Student: The target is a family 2 glycosyl transferase from Bacillota, possibly just one domain of it. The binder is a 113-residue nanobody, numbered sequentially rather than by an antibody scheme.

Target sequence: MSRIQLLVAAVQQDTEELPSKMNIQSDAVIVNQCDRDLTEENDYTDRLGKSHVIKTINKAERGVGLSRNLALKNADHELLQFIDEDIVLDDGYTALMENEFDSHPEADMLLFNVKAVEGRQTYHNTDFARVTWKNYGRYPAYAIAARTAALKGINVKFSVLFGGGAKYSNGEDSLFLHDCLKKGLKIYRTGVSIGHEESDRPSTWFTGFNDKFFFDRGVLYHFLYGALAGAMSLRFLLVHRDEMCREKSVWQCYRLMKKGIRQGRLERL

Starting nanobody: EVQLVESGGGVVQPGGSLRLSCVASRITYNIVAMAWYRQTPGNQRDWLATIFSNGKRIYADSVKGRFTVSRDNAKNTVYLQMNSLRPEDTALYYCRDDTYQYWGQGTLVTVSS

Modelled complex:
């Protein structure tokens, strides 16, 4: 039994080939969203000749929040790492990650580097440092490793309203980390890299700075900021106006975000 | 971005020893770990050893006990001492920055009788 268990989110994958494609070198839970329900456990031999246990959960459903919550529910190892199907892990990632956790007993959660395809990188760590309300918002779920008992003990789940396959695009990662911080989880970033993305196609989740983008972000901001959502929305737009407010004025974008905030008051996480 | 240059490769007899060097330059960030890999034709790169900024060292099972990674911070250099070399250790050896995943150009080691 490895100390680390991967929690893999996948859609329509060949789950017999996926572990070797990702270079998995530990035990894993693979949640594969497809057109059937079937759970199985199989032995898998990695490229270094070591045997691991892969629990595969096929589910006839869609939504990245549902997938990650199901994987987390099934997590039973000392350490966990959320990861996506299109990530190829570095040889020896288990030793790298174990060393980071052993060297930093104060950390409940560590955010590792994963190199994205050109043009899709949203973060990069160069140091070990605390993650706080000031800097949590750029991290994707596939950066997240945690001590399983600590994470499960705070009873935080990914939202099923946000993210791929959900009602609102983007934000499930930020909301999850926001909720972890709210519950007092000690989150740190690390400059250690564990793998890279090998996707040939652009993300289907970002379609530009259109009406839906601002509306959905308003919905998200309701849950992140509550009564401050309006003020934080204006700040966001002013900081990013040159990039995001080229076809619509700051005011037009703000009205869309305010509509989203009002919609957020009608939603239930 | 960091520039990594490996050196010290060459031809050695089975049972022999060789020491590889990896010199890092243009360092603009904290390098948290440096790693050694090797590659044979037609295969992907195999991880061998990592040395962390805190001095901890980890090794792949295939080389544990024969290879030692070390560093000299004054020279920005990481070393791989290879002992009891075998013909199957013949490969192109790379160093890698584990912060940004930059690679050196590689240095060739041939173990031949």
């Amino acid at each position: 039994m490895s100390r680390i268990q991967l929690l893999v989110a996948a859609v329509q994958q060949d789950t017999e080939e996926l572990p070797s494609k990702m270079n998995i070198q530990s035990d894993a839970v693979i949640v594969n969203q497809c057109d059937r329900d079937l759970t199985e456990e199989n032995d898998y031999t990695d490229r270094l000749g070591k045997s691991h246990v892969i629990k595969t959960i096929n589910k006839a459903e869609r939504g990245v929040g549902l997938s990650r919550n199901l994987a987390l529910k099934n997590a039973d190892h000392e350490l966990l790492q959320f990861i996506d199907e299109d990530i190829v892990l570095d040889d020896g990632y288990t030793a790298l990650m174990e060393n980071e956790f052993d060297s930093h007993p104060e950390a409940d959660m560590l955010l590792f580097n994963v190199k994205a395809v050109e043009g899709r990188q949203t973060y990069h760590n160069t140091d070990f440092a605390r993650v706080t309300w000031k800097n949590y918002g750029r991290y994707p779920a596939y950066a997240i490793a945690a001590r399983t008992a600590a994470l499960k003990g705070i009873n935080v789940k990914f939202s099923v309203l946000f993210g791929g396959g959900a009602k609102y695009s983007n934000g499930e990662d930020s909301l999850f980390l926001h909720d972890c911080l709210k519950k007092g989880l000690k989150i740190y970033r690390t400059g250690v890299s564990i793998g890279h993305e090998e996707s040939d196609r652009p993300s289907t989740w970002f379609t530009g700075f259109n009406d839906k983008f601002f509306f959905d972000r308003g919905v998200l901001y309701h849950f992140l900021y509550g009564a401050l959502a309006g003020a934080m929305s204006l700040r966001f737009l002013l900081v990013h106006r040159d990039e995001m407010c080229r076809e619509k004025s700051v005011w037009q974008c703000y009205r869309l975000m305010k509509k989203g905030i009002r919609q957020g008051r009608l939603e239930r996480l | 971005e960091v520039q990594l240059v490996e050196s010290g490769g060459g031809v050695v007899q089975p049972g022999g020893s060789l020491r590889l060097s990896c010199v890092a330059s243009r360092i603009t960030y904290n390098i948290v770990a440096m790693a050694w890999y090797r590659q044979t034709p037609g295969n992907q790169r195999d991880w061998l050893a990592t040395i962390f900024s805190n001095g901890k060292r980890i090794y792949a099972d295939s080389v544990k006990g024969r290879f030692t990674v070390s560093r000299d911070n004054a020279k920005n250099t990481v070393y791989l001492q290879m002992n009891s070399l075998r013909p199957e250790d013949t490969a192109l050896y790379y160093c890698r920055d584990d912060t940004y995943q930059y690679w050196g150009q590689g240095t060739l080691v041939t173990v031949s009788s």

Which part of the target forms the site?

Tutor: It combines helical residues, including A95, L96, N99 and S103, with loops around D90, T126 and S193. The nanobody's CDR2 faces the helix, CDR1 and CDR3 meet the loops, and its framework reaches target R47 and K50. All structures and binding changes here are computational predictions, not laboratory measurements. Each mutant is built on and compared with the best so far, called the working design.

Student: What does K56I/Y100N do to the starting nanobody?

Tutor: Its predicted effect is strongly negative. Binder K56 originally rests against target N99, and binder Y100 against target H124 and T126. The mutant cannot be placed reliably, so its contacts are unknown. Losing the aromatic ring may matter, as may losing a polar group at 56, but the swaps cannot be separated. The start remains the working design.

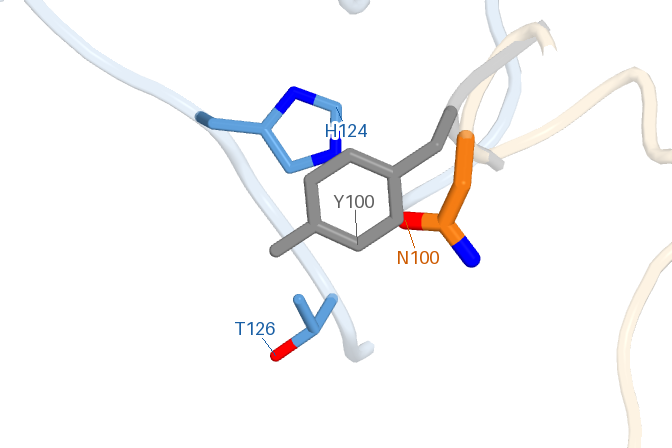
Y100N, overlaid on the earlier pose near target H124 and T126, with the old side chain gray, the new one orange and target residues blue. These views use one predicted model apiece and draw its polar contacts as dashes; a bond that most other predictions lack is treated as absent in the text.

Student: How about T50P/F52L, both in CDR2?

Tutor: The predicted effect is strongly negative, and neither swap is kept. Binder T50 and F52 both lie against target L96, with F52 also meeting target N99. Afterwards there is no dependable arrangement to inspect. Proline removes a backbone hydrogen-bond donor and could distort the strand, while leucine offers less surface than phenylalanine; either might contribute.

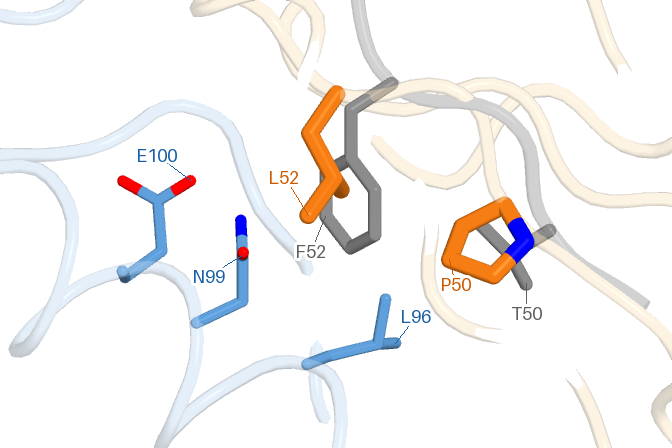
T50P/F52L beside target L96, N99 and E100.

Student: What happens with N30R in CDR1?

Tutor: It is neutral in the prediction, so the working design keeps N30. Both side chains only graze target T126. Elsewhere, binder D98 gains contact with target L96, and binder D98 and T99 gain hydrogen bonds to the target backbone at S193 and G191. Meanwhile binder V32, W47 and T50 lose their packing against target G191, G92 and L96, respectively. Those shifts may roughly cancel.

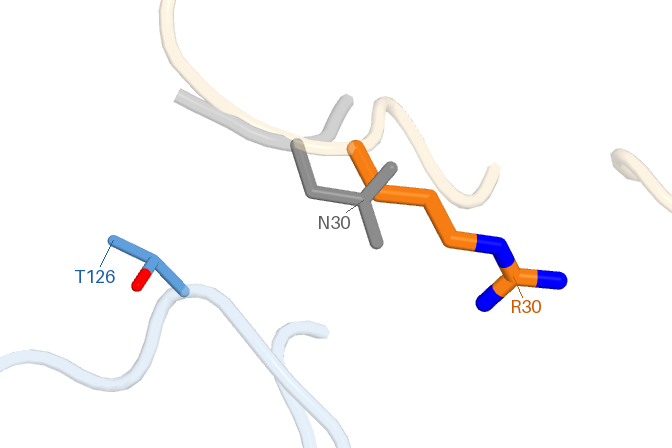
N30R near target T126.

Student: And R96Q in CDR3?

Tutor: A large negative effect is predicted, so R96 stays. This arginine forms a salt bridge with target D90, whereas the glutamine mutant has no trustworthy placement. Glutamine is both uncharged and smaller, and this mutant alone cannot tell us whether charge or bulk matters.

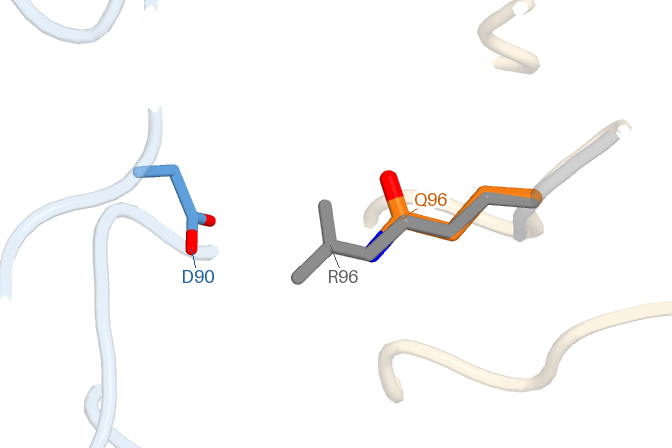
R96Q, overlaid on the earlier pose beside target D90.

Student: What is the prediction for F52R/N54Y?

Tutor: Strongly negative, and the pair is dropped. In the working design, binder F52 covers target L96 and N99, and binder N54 hydrogen-bonds to target S103. The mutant's position is too uncertain to assign contacts. A charge beside the nonpolar L96 could be unfavorable, and tyrosine may not fit where the small amide sits, but neither explanation is isolated.

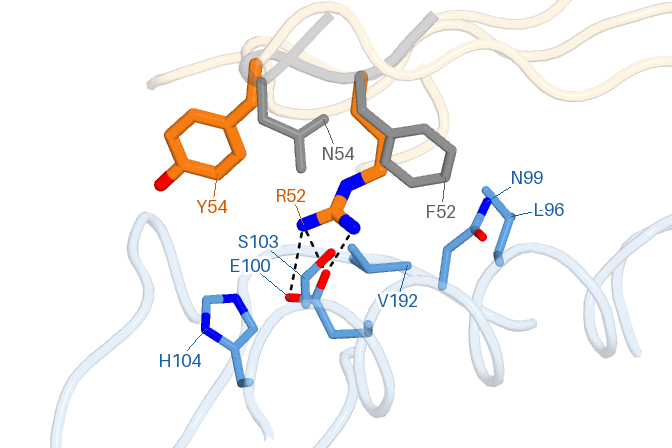
F52R/N54Y among target L96, N99, E100, S103, H104 and V192.

Student: How does T50I fare?

Tutor: The predicted effect is negative, so threonine remains. Binder T50 touches target L96, but with isoleucine no reliable complex emerges. A hydrophobic neighbor does not guarantee that a greasier side chain fits. Perhaps space is tight, or threonine's hydroxyl supports the nanobody's local structure.

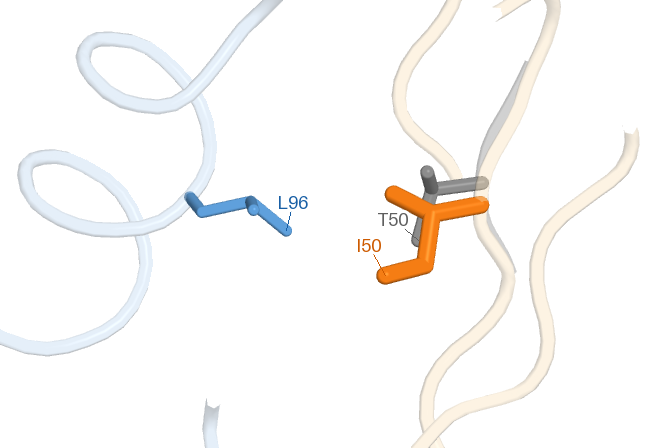
T50I next to target L96.

Student: What about I58L?

Tutor: The predicted effect is essentially neutral, and I58 is retained. Both isomers sit against target A95 and L96, with leucine also reaching target N99. This spot seems to accept either branching pattern, and an added contact need not bring a gain.

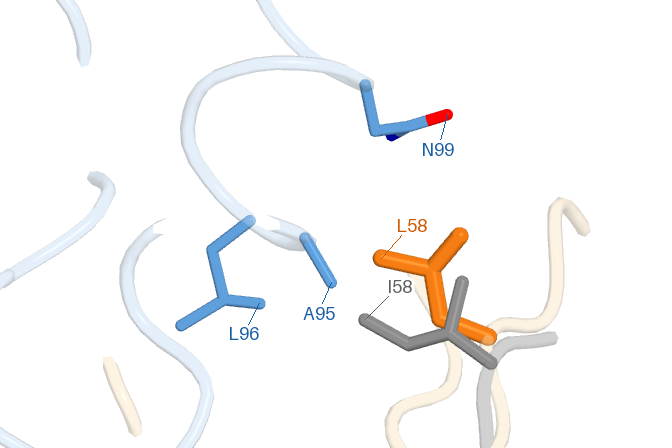
I58L beside target A95, L96 and N99.

Student: What comes of N30R/D98Q?

Tutor: The predicted effect is positive, and this mutant becomes the working design. Binder residue 30 still only brushes target T126, and Q98 preserves the backbone hydrogen bonds that D98 makes with target S193. Binder Q101 loses its contact with target K115. Since N30R alone is neutral, D98Q seems responsible, by itself or together with R30. The contacts don't explain the gain, though removing a negative charge near target D90 might help.

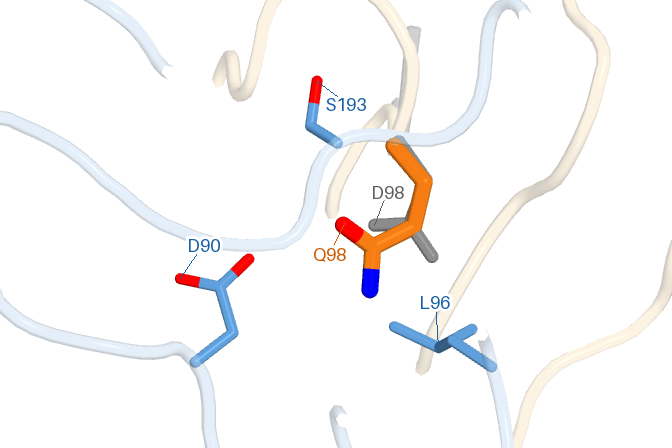
D98Q with target D90, L96 and S193.

Student: What does Y29S do on that background?

Tutor: It has a positive predicted effect and is carried forward. Binder Y29 leans on target T126, while serine makes no lasting target contact. However, binder Q98 now touches target L96 and hydrogen-bonds to target D90 and the S193 backbone, although binder T99 loses its backbone hydrogen bond to target H124. Removing the ring may let CDR3 settle more favorably.

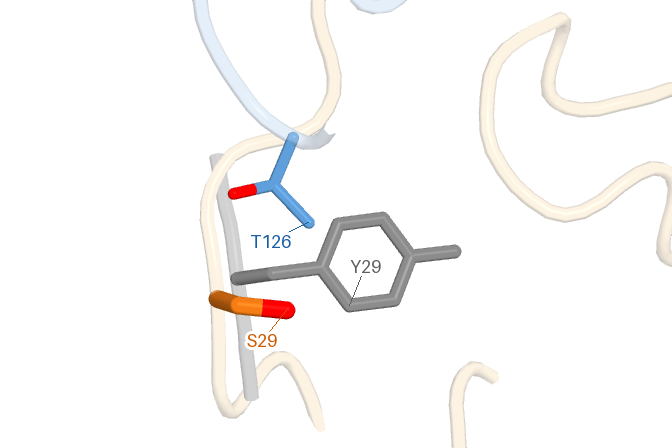
Y29S near target T126.

Student: And Y100P?

Tutor: The prediction is sharply negative, so Y100 stays. Its ring lies against target H124 and T126, and the proline mutant has no convincing placement. Proline both removes that broad surface and restricts the backbone, which might disturb the neighboring CDR3 hydrogen bonds.

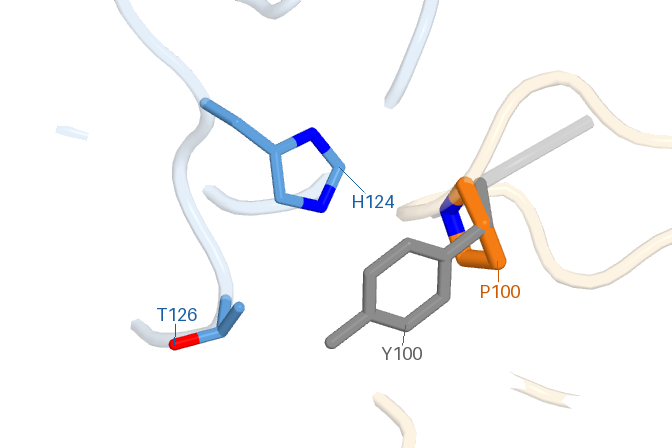
Y100P beside target H124 and T126.

Student: What does F52L do by itself?

Tutor: Its predicted effect is negative, and it is not adopted. Binder F52 presses against target L96 and N99, whereas leucine only skims target N99, E100 and V192. Binder V32 also loses its packing against V192. Hydrophobicity alone appears insufficient here; the ring's reach and flat face probably matter.

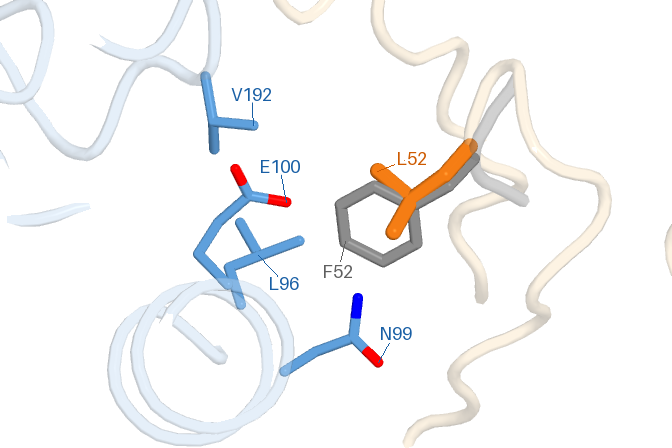
F52L among target L96, N99, E100 and V192.

Student: How does K56N turn out?

Tutor: The predicted effect is strongly positive, and N56 joins the working design. Where lysine simply rests against target N99, asparagine hydrogen-bonds to target N99 and S103. A short amide can both donate and accept hydrogen bonds, with less flexibility to lose than lysine, which plausibly suits this polar stretch of helix.

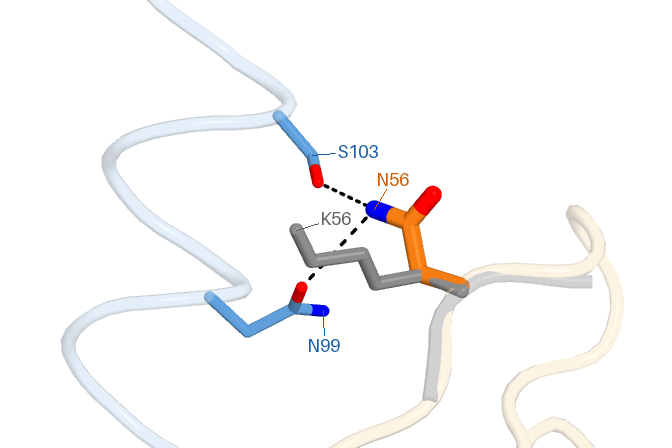
K56N beside target N99 and S103.

Student: What follows from V32A/R96S?

Tutor: A strongly negative predicted effect, so both swaps are discarded. Binder V32 nestles against target G191 and V192, but alanine scarcely reaches V192. Binder S96 has no stable target contact in place of the salt bridge to D90. Binder Q98 also loses its contact with target L96 and its side-chain hydrogen bonds to target D90 and S193. Shrinking both residues may leave this region poorly supported, though each one's share is unknown.

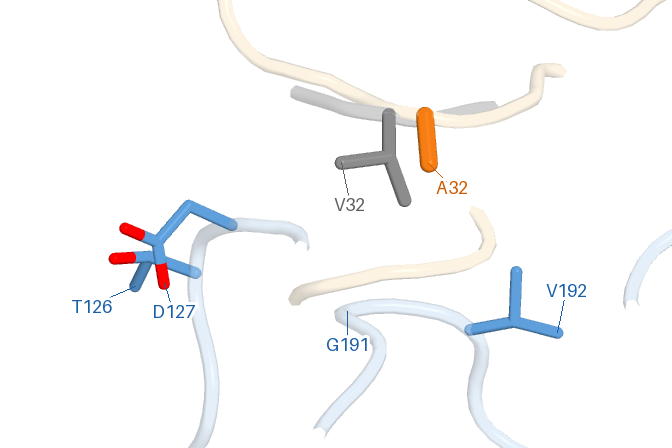
V32A near target T126, D127, G191 and V192.

Student: What about Q98H/Y100T?

Tutor: That mutant's predicted effect is strongly negative, leaving the working design unchanged. Binder H98 still meets target L96 and hydrogen-bonds with target S193, but lacks glutamine's bond to target D90 and the backbone-to-backbone pairing with S193. Binder T100 only grazes target H124, where tyrosine covers H124 and T126. Binder V32 loses target V192 as well. Either swap could account for the decline.

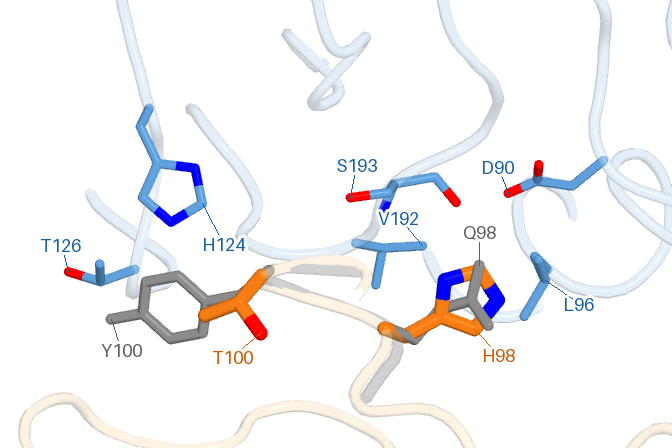
Q98H/Y100T with target D90, L96, H124, T126, V192 and S193.

Student: How does R96Y compare?

Tutor: It comes out neutral in the prediction, and R96 is kept. Tyrosine makes only glancing contact with target D90, and binder V32 loses its packing against target V192. So the salt bridge appears dispensable, at least in this background. Given the glutamine and serine mutants, a large side chain at binder position 96 may matter more than a positive charge.

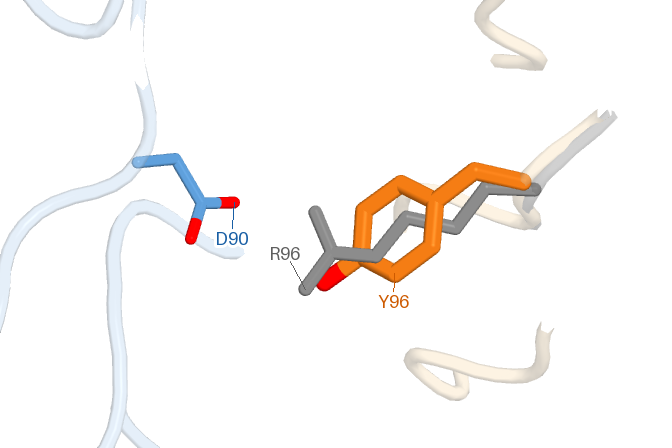
R96Y beside target D90.

Student: And F52T/I58M?

Tutor: The predicted effect is negative, so neither is carried forward. Binder F52 now contacts target L96, N99 and V192, while threonine hardly reaches N99. Binder M58 keeps target A95 and L96 and adds N99. Binder N56 gains packing against N99 but loses its hydrogen bond to target S103, and binder T50 loses L96. The F52L result makes ring loss the likelier cause, although methionine is not examined alone.

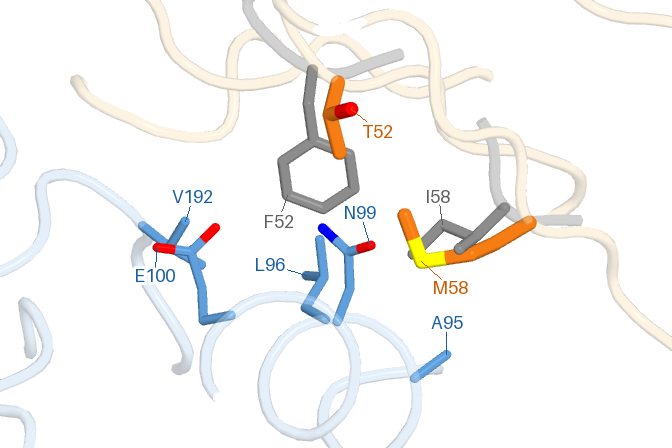
F52T/I58M among target A95, L96, N99, E100 and V192.

Student: What does S29Q/Y100W do?

Tutor: A positive effect is predicted, making it the working design. Binder S29 and Q29 both have only marginal contact with target T126. Binder W100 lies against target H124 and T126 as tyrosine does, and binder R30 now settles against T126. The larger ring may cover that loop better, but the gain belongs to the pair.

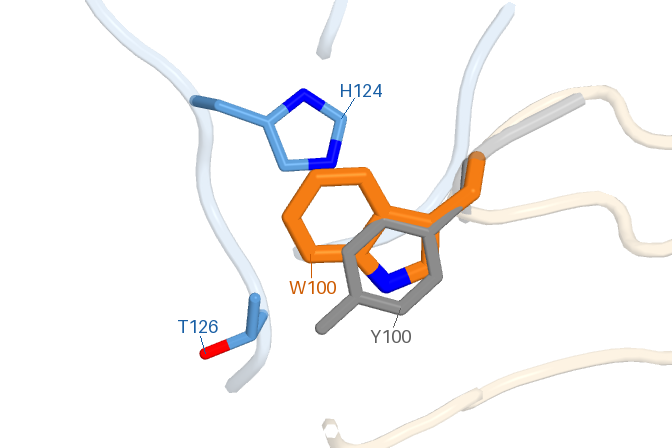
Y100W beside target H124 and T126.

Student: Which design comes out best overall?

Tutor: That one, carrying Y29Q/N30R/K56N/D98Q/Y100W relative to the start. Their combined predicted effect is strongly positive, and the interface is modelled with confidence.

Final nanobody: EVQLVESGGGVVQPGGSLRLSCVASRITQRIVAMAWYRQTPGNQRDWLATIFSNGNRIYADSVKGRFTVSRDNAKNTVYLQMNSLRPEDTALYYCRDQTWQYWGQGTLVTVSS

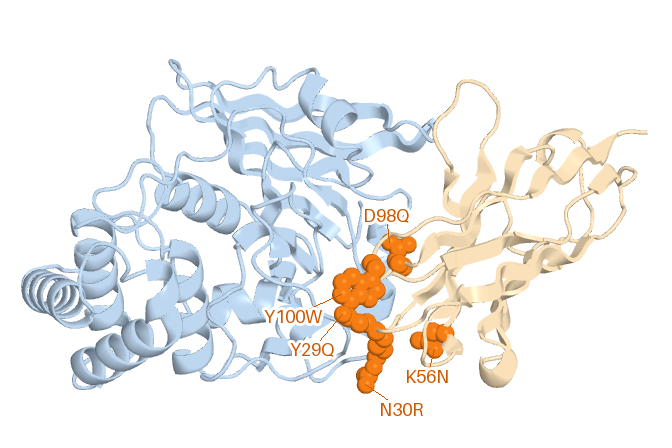
The whole final complex, with the target pale blue, the binder pale orange and side chains that differ from the start as orange spheres.

Student: So what does this target want from a binder?

Tutor: Along the helix, the predictions favor nonpolar cover for target A95 and L96, with hydrogen bonding farther along. On the binder, that means phenylalanine at 52, threonine at 50, isoleucine or leucine at 58, and especially asparagine at 56, facing target N99 and S103.

In CDR3, they favor a large residue at 96, either arginine or tyrosine, glutamine at 98 near target D90, and an aromatic ring at 100 over target H124 and T126. The backbone of binder residues 98 and 99 hydrogen-bonds to target S193. The modelled interface also retains binder V32 against target G191 and V192, and salt bridges from binder D46 and D61 to target R47 and K50, though no swap probes those bridges. Binder position 30 seems tolerant, and 29 does better with serine than tyrosine.

The predictions argue against leucine at 52, isoleucine at 50, glutamine at 96 and proline at 100. More broadly, they favor keeping the aromatic rings at 52 and 100, since every mutant that removes either has a negative predicted effect.